# Fitting a minibinder to a greasy patch with a charged rim

How does a small protein cover exposed phenylalanines and leucines when arginines, lysines and a few acids crowd around them? Burying nonpolar surface is favourable, but stripping water from a charge is costly unless a partner takes its place. That was the problem posed by this largely helical site on holo-[acyl-carrier-protein] synthase from Gammaproteobacteria.

The target sequence was: MAVIIGIGVDIVDVNRIARLLDRFGYRFLRKILVEREFKAELSERRLAAYLAKQFAAKEAVSKALGTGVRAGVGFRSIKVLRDPYGKPYVELSGQAAEQAEMLGARFIHISLSDERDFAIAYATASSMI

The starting binder, with 63 residues and three helices, was: DEEEEEELADLVIDLYFQVSSEDASEEDKALFEKAYDYAASPEGMSPEERRRLIEELRAALNR

Backbone model:
């Protein structure tokens, strides 16, 4: 039986991400992503959509853990990766992992979706699968 | 200059992360929209307006 400790949802405007990426470039990108999350050879449009999904996913996870994501510090602790079949999954480290342990949250589940102008992410933190 | 531009970038991005959280104030949301508009059209802001924006951003992120 799963015990839900927290849930989170976030929706992100892809056009806003695209404009910030255009204005600030790699500096913006590296505030959201760690190296393992970089994808090579995406068009600007596809990169903005990917970045919006990653942003939404990390915000949703932080909300599920009840953490404040200030100045992007929590985003380095939350990795949103893809398995060989393309399914997104979460790895926690540092501050996020410490918060999850304190709450008894052993499992993080996410689901992502995007449409032309928006990306949405939903996350649960649970003590049981 | 380049150093000031880099600080502005960090402040705008950090505020964006903050206003995406559930506990964001309406004041911080309005400040972000102002900063986002500047990022989209930087030529429309004087050096003095830019300096004042940086000070507002610093204050919001220190609250």
């Amino acid at each position: 039986m799963a015990v839900i400790i927290g849930i989170g949802v976030d929706i992100v405007d892809v056009n806003r991400i695209a404009r910030l990426l255009d204005r600030f470039g790699y500096r913006f990108l590296r505030k959201i992503l760690v190296e393992r999350e970089f994808k090579a050879e995406l068009s600007e449009r596809r990169l903005a959509a990917y970045l919006a999904k990653q942003f939404a996913a990390k915000e949703a996870v932080s909300k599920a853990l009840g953490t404040g994501v200030r100045a992007g510090v929590g985003f380095r602790s939350i990795k949103v990766l893809r398995d060989p079949y393309g399914k997104p999954y979460v790895e926690l480290s540092g501050q996020a992992a410490e918060q999850a342990e304190m709450l008894g949250a052993r499992f993080i589940h996410i689901s992502l979706s995007d449409e032309r102008d928006f990306a949405i992410a939903y996350a649960t933190a649970s003590s049981m699968i | 200059d380049e150093e000031e531009e880099e600080e502005l970038a960090d402040l705008v991005i950090d505020l964006y992360f903050q206003v995406s959280s559930e506990d964001a104030s309406e004041e911080d949301k309005a400040l972000f929209e102002k900063a986002y508009d500047y990022a989209a059209s930087p030529e429309g802001m004087s050096p003095e307006e830019r300096r004042r924006l940086i000070e507002e951003l610093r204050a919001a992120l220190n609250r």

Every structure and outcome here was computed, and none came from a measurement. In each round, changes were made to the best binder so far, called the template, and the result was compared with it.

## Round 1: Tyr16→Phe/Ala39→Val

With Tyr16→Phe/Ala39→Val, the modelled interface improved. In the binder's first helix, Phe16 kept the tyrosine's place among target Arg16, Ile17, Leu20, Phe28 and Phe55. In the second, Val39 still touched target Phe24 and lay against Arg23, where alanine had made a backbone hydrogen bond. Removing a hydroxyl from greasy surroundings and adding nonpolar bulk could each have helped. Both changes entered the template.

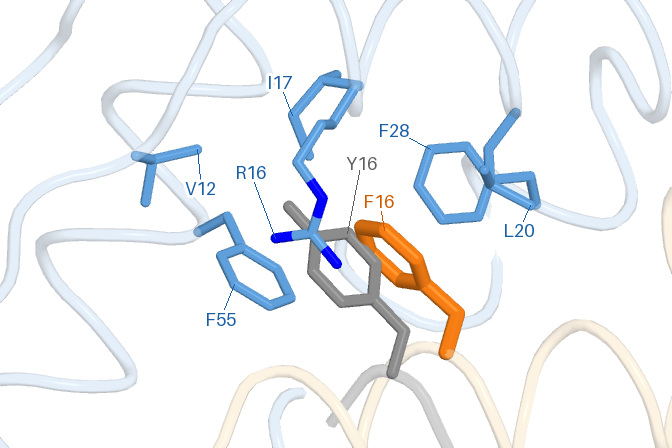
Tyr16→Phe among target Arg16, Ile17, Leu20, Phe28 and Phe55, with the old side chain gray, the new one orange and target residues blue. Here and below, any dashes link polar atoms that lie close in one sampled model; some don't hold up in repeat predictions, and the text doesn't count them.

## Round 2: Gln18→Lys/Glu33→Asp/Ala40→Glu/Asn62→Ala

Gln18→Lys/Glu33→Asp/Ala40→Glu/Asn62→Ala ranked about level with the template and was not kept. The shorter Asp33 lost the salt bridge to target Arg19, while Glu40, further along the second helix, formed one, perhaps an even trade. Positions 18 and 62 gave up only glancing contact with target Arg70.

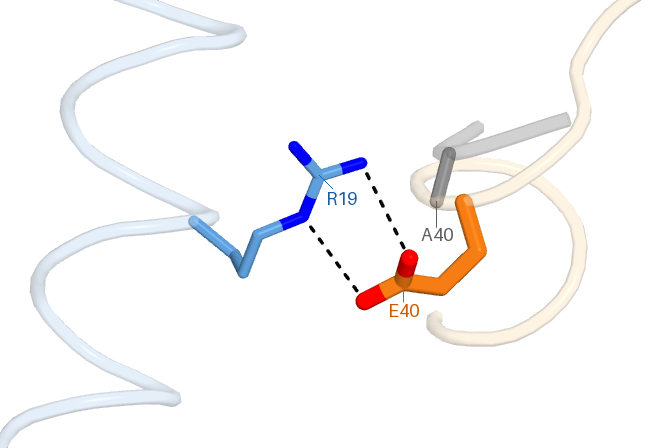
Ala40→Glu beside target Arg19, with the old binder laid onto the new pose.

## Round 3: Phe17→Leu

Phe17→Leu left predicted affinity essentially unchanged. From the first helix, leucine still reached target Ile32, Phe55 and Phe75, though no longer Phe28 or Lys31. A smaller hydrophobic side chain apparently served as well as the ring. The template retained Phe17.

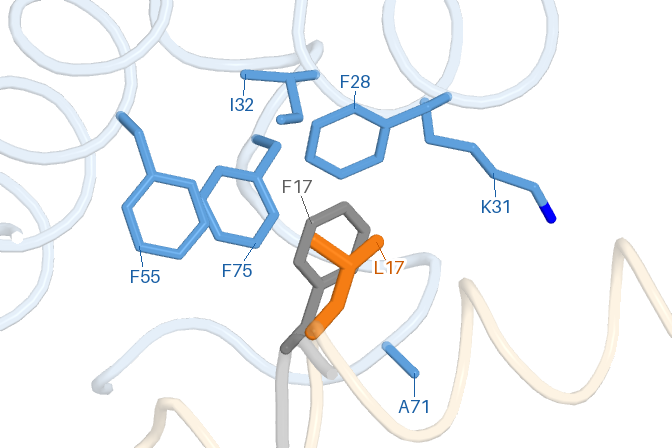
Phe17→Leu with target Phe28, Lys31, Ile32, Phe55 and Phe75.

## Round 4: Ile13→Ala/Ser20→Asp

Ile13→Ala/Ser20→Asp was inferior by the score and was dropped. Binder Ile13 had spanned target Phe24, Arg27, Phe28 and Lys31; alanine reached only Phe28 and Lys31. Asp20, like the serine, touched target Phe55, but it brought a negative charge near target Asp10 and Glu59. The binder shifted, and lost packing, repulsion or both could have been responsible.

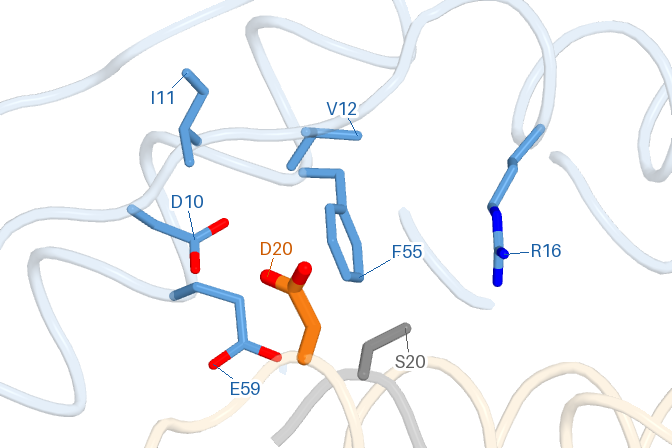
Ser20→Asp with target Asp10, Arg16, Phe55 and Glu59.

## Round 5: Asp14→Leu/Val39→Met

The modelled interface deteriorated sharply with Asp14→Leu/Val39→Met, so the template stood. Leucine could not replace the first helix's salt bridge from Asp14 to target Lys31. Methionine, although longer than valine, failed to settle against target Arg23 and Phe24. Either loss might have dominated.

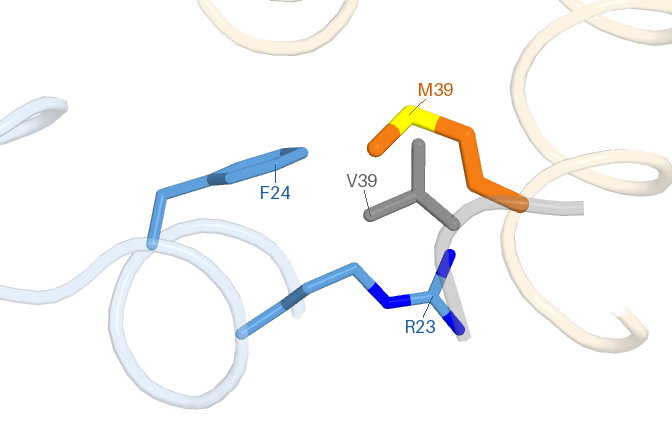
Val39→Met beside target Arg23 and Phe24.

## Round 6: Ile13→Val/Phe32→Ile

Ile13→Val/Phe32→Ile was far less likely to bind, by the model, and was discarded. One carbon smaller, Val13 lost target Phe24 and Arg27. On the binder's second helix, Phe32 had merely brushed target Leu20, and isoleucine made no lasting contact. The visible loss lay mostly at position 13, but a paired change could not assign the blame.

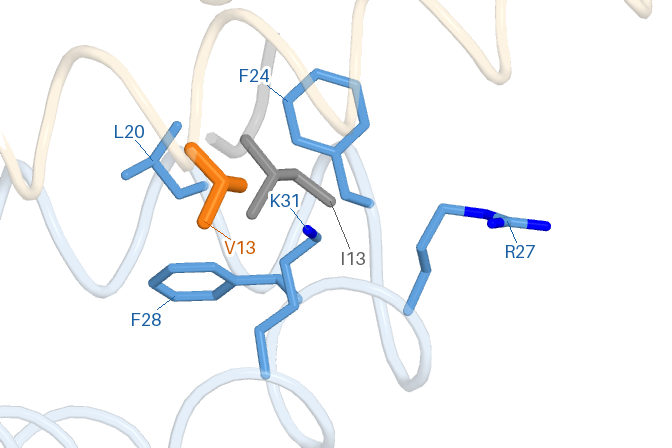
Ile13→Val with target Leu20, Phe24, Arg27, Phe28 and Lys31.

## Round 7: Glu6→Ala/Gln18→Lys/Glu22→Pro/Ala40→Asn

By the score, Glu6→Ala/Gln18→Lys/Glu22→Pro/Ala40→Asn was comparable to the template, which stayed. Ala6 largely withdrew from target Arg27, and Lys18 left target Arg70. In the binder's loop, Pro22 rested against target Lys63 in place of a salt bridge, while Asn40 gained a hydrogen bond to target Arg19. These exchanges were presumably minor or offsetting.

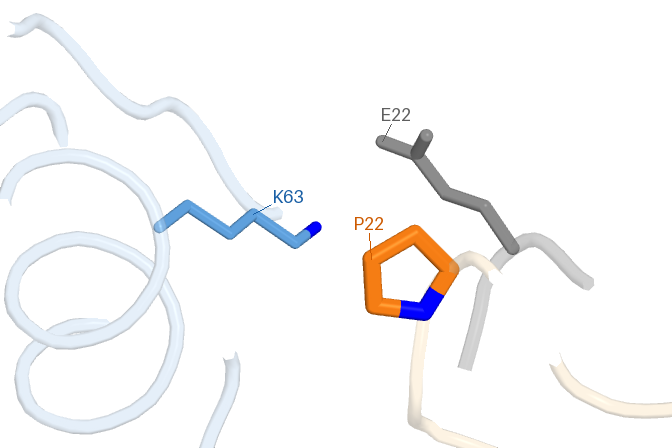
Glu22→Pro beside target Lys63.

## Round 8: Glu6→Thr/Ile13→Leu/Phe16→Asp/Phe17→Tyr

Glu6→Thr/Ile13→Leu/Phe16→Asp/Phe17→Tyr ranked far lower and was set aside. The binder could not be placed reliably, so its new contacts were unreadable. Its positions 13, 16 and 17 had covered the greasy patch around target Phe28 and Phe55. A carboxylate at 16 was a natural suspect, since burying charge is costly, but no change was isolated.

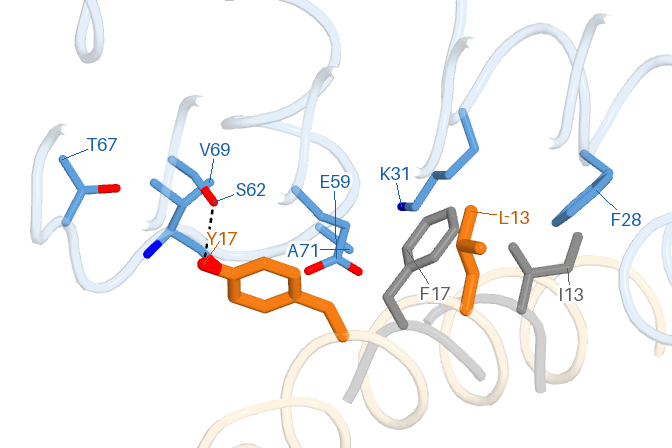
Phe17→Tyr and Ile13→Leu with target residues including Phe28, Lys31, Glu59 and Val69.

## Round 9: Glu6→Gln/Asp10→Glu

Predicted affinity was lower for Glu6→Gln/Asp10→Glu, and neither change was kept. Gln6 still lay against target Arg27. The binder's Asp10 had bridged target Arg27 and Lys31, whereas glutamate paired only with Lys31, and the pose moved. This suggested that the acid's length mattered as well as its charge, although Gln6 could have contributed.

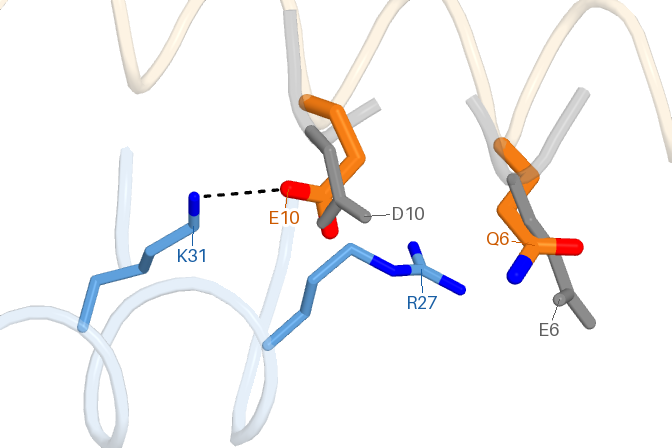
Binder Asp10→Glu and Glu6→Gln with target Arg27 and Lys31.

## Round 10: Glu6→Asp/Val12→Glu/Asp14→Glu/Tyr36→Ile

Glu6→Asp/Val12→Glu/Asp14→Glu/Tyr36→Ile proved greatly inferior by the score. Asp6 gained a salt bridge to target Arg27, but Glu12 put a charge where valine had met target Phe24, and Glu14 lost the bridge to target Lys31. Binder Tyr36 had lain across target Arg19, Arg23 and Phe24 and hydrogen-bonded to Arg19's backbone; isoleucine kept only the packing against Arg19. Several penalties probably added up, and the template remained.

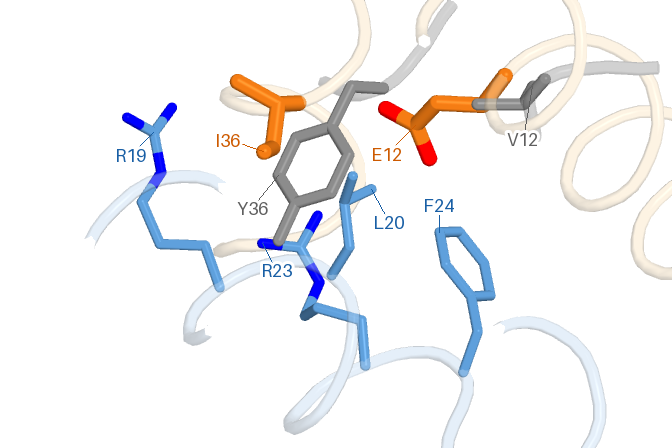
Binder Tyr36→Ile and Val12→Glu with target Arg19, Leu20, Arg23 and Phe24.

## Round 11: Ile13→Met

Ile13→Met was about as likely to bind as the template, by the model, and was not adopted. Unlike alanine and valine, methionine preserved contact with target Phe24, Arg27, Phe28 and Lys31. Nonpolar reach seemed to matter more here than branching.

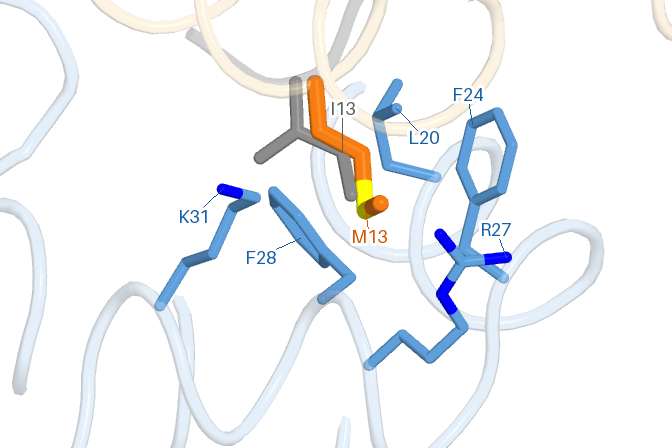
Ile13→Met with target Leu20, Phe24, Arg27, Phe28 and Lys31.

## Round 12: Glu33→Arg

The charge reversal Glu33→Arg ranked lower. The salt bridge to target Arg19 vanished, and the new arginine found no stable partner. Nearby, binder Tyr36 lost its hydrogen bond to the target's Arg19 backbone and its contact with target Phe24. An acid evidently suited this basic rim better, and Glu33 stayed.

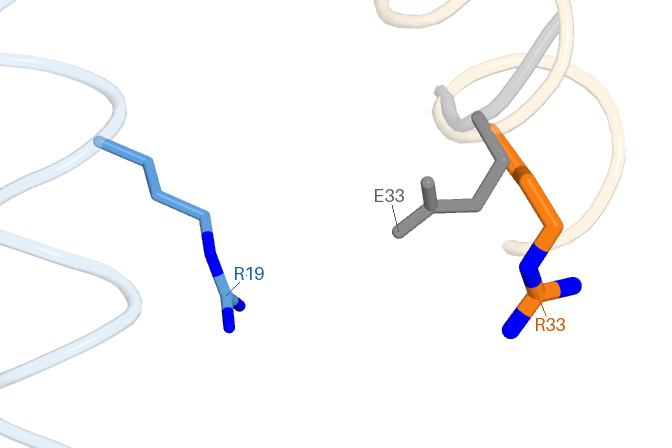
Glu33→Arg near target Arg19.

## Round 13: Glu6→Asp/Phe32→Val

With Glu6→Asp/Phe32→Val, predicted affinity was much lower, and the pair was rejected. Asp6 again added a salt bridge to target Arg27, while Val32 lost the ring's faint contact with target Leu20. The second helix's contacts also rearranged, with binder Glu33 switching from target Arg19 to Arg16.

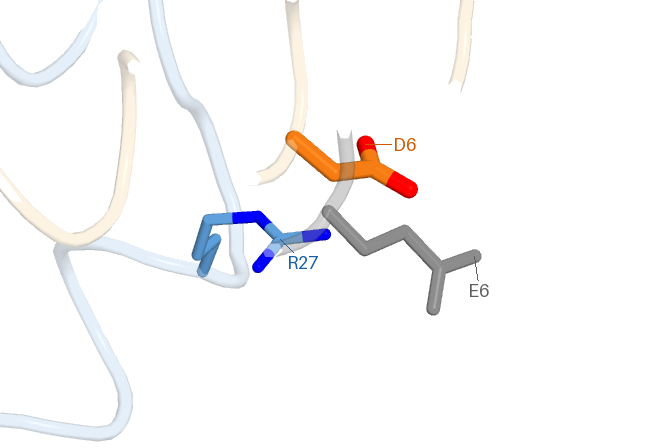
Glu6→Asp beside target Arg27.

## Round 14: Phe32→Val

Under Phe32→Val alone, the modelled interface deteriorated severely, so Phe32 remained. Losing a light touch on target Leu20 hardly explained so much. However, binder Glu33 again switched to target Arg16, and binder Tyr36 lost its hydrogen bond to target Arg19. The ring may have braced the binder's own helices and positioned these neighbours. This change could account for round 13, and it cast suspicion on Phe32→Ile in round 6.

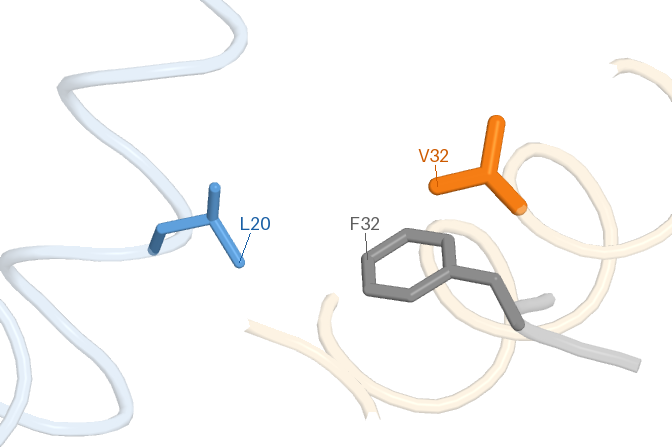
Phe32→Val near target Leu20.

## Round 15: Glu6→Ala/Phe17→Leu/Ser21→Gln/Glu22→Asp

Glu6→Ala/Phe17→Leu/Ser21→Gln/Glu22→Asp was superior by the score and became the template. In the binder's loop, Ser21 had lacked a consistent partner, but the longer glutamine hydrogen-bonded to target Glu59 and the backbone of target Val69. Asp22 kept the salt bridge to target Lys63, despite lying near target Asp10. Ala6 only grazed target Arg27, and Leu17 packed as in round 3.

Because Leu17 had been neutral alone, and Ala6 had appeared in a neutral combination, Gln21 was the most plausible source of the gain, although it was never tested separately.

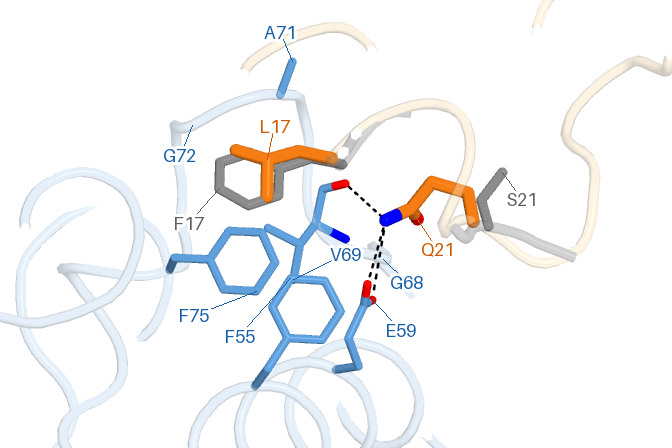
Phe17→Leu and Ser21→Gln with target residues including Phe55, Glu59, Val69 and Phe75.

## Round 16: Tyr38→Ala

Tyr38→Ala ranked higher and was carried forward. Neither side chain at this second-helix position made sustained contact with the target, so the contacts did not explain the result. Alanine's preference for helices might have helped the binder's own fold.

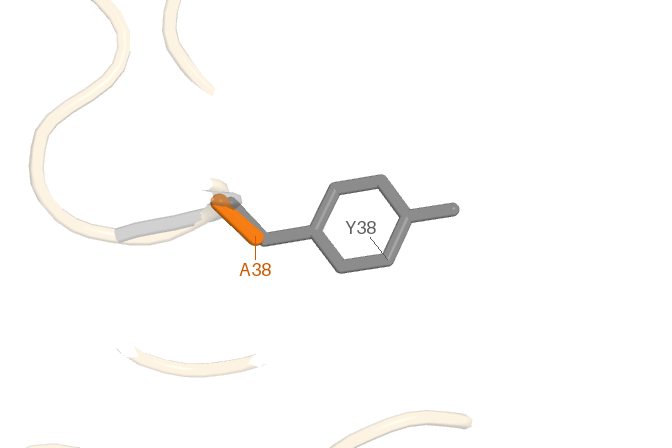
Tyr38→Ala, with no target residue close enough to be drawn.

## Round 17: Ser20→Asp/Phe32→Tyr

Ser20→Asp/Phe32→Tyr made the design much less likely to bind, by the model, and was not retained. Asp20 gained a salt bridge to target Arg16 but again approached the target acids Asp10 and Glu59. Binder Phe32 had by now settled against target Leu20, whereas tyrosine only skimmed target Arg16, Arg19 and Leu20. Repulsion and a poorly accommodated hydroxyl were both credible causes.

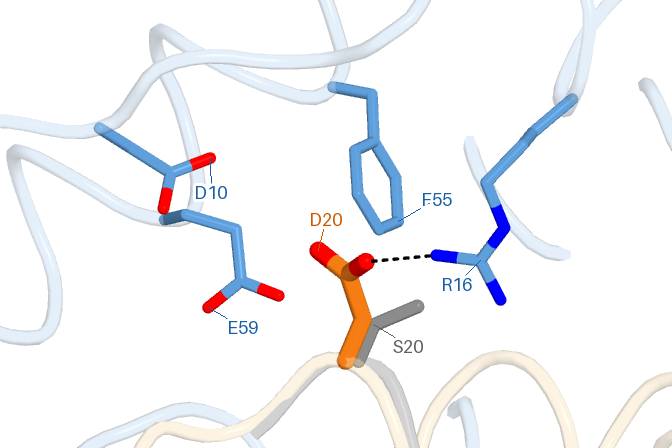
Ser20→Asp with target Asp10, Arg16, Phe55 and Glu59.

## The accumulated changes

The best design combined Glu6→Ala/Tyr16→Phe/Phe17→Leu/Ser21→Gln/Glu22→Asp/Tyr38→Ala/Ala39→Val, from rounds 1, 15 and 16. It ranked far higher than the start, and its interface was predicted with confidence.

Its sequence was: DEEEEAELADLVIDLFLQVSQDDASEEDKALFEKAYDAVASPEGMSPEERRRLIEELRAALNR

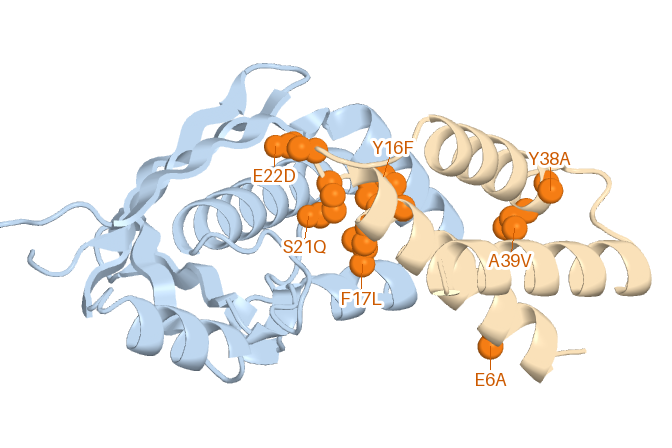
The whole final complex, with the target pale blue, the binder pale orange and side chains that differ from the start as orange spheres.

## What this target wanted from a binder

The predictions favored a nonpolar centre over target Leu20, Phe24, Phe28, Phe55 and Phe75. On the binder's first helix, that meant valine at 12, isoleucine or methionine at 13, phenylalanine at 16, and leucine or phenylalanine at 17. The second helix supplied Tyr36, Val39 and Phe32, whose importance far exceeded its visible contact. Away from the interface, alanine was preferred to tyrosine at 38.

Around that centre, the favored designs paired binder acids with target bases: short aspartates at 10 and 14 for Arg27 and Lys31, glutamate at 33 for Arg19, and an acid at 22 for Lys63, though that bridge appeared dispensable. Near target Glu59, they used neutral polar side chains, a small serine at 20 and a hydrogen-bonding glutamine at 21.

The clearest things to avoid, each tested alone, were valine at binder position 32 and arginine at 33. With less certainty, because they came in combinations, the predictions also disfavored acids at 12, 16 or 20, smaller side chains at 13 or 36, longer acids at 10 or 14, leucine at 14, methionine at 39, and isoleucine or tyrosine at 32.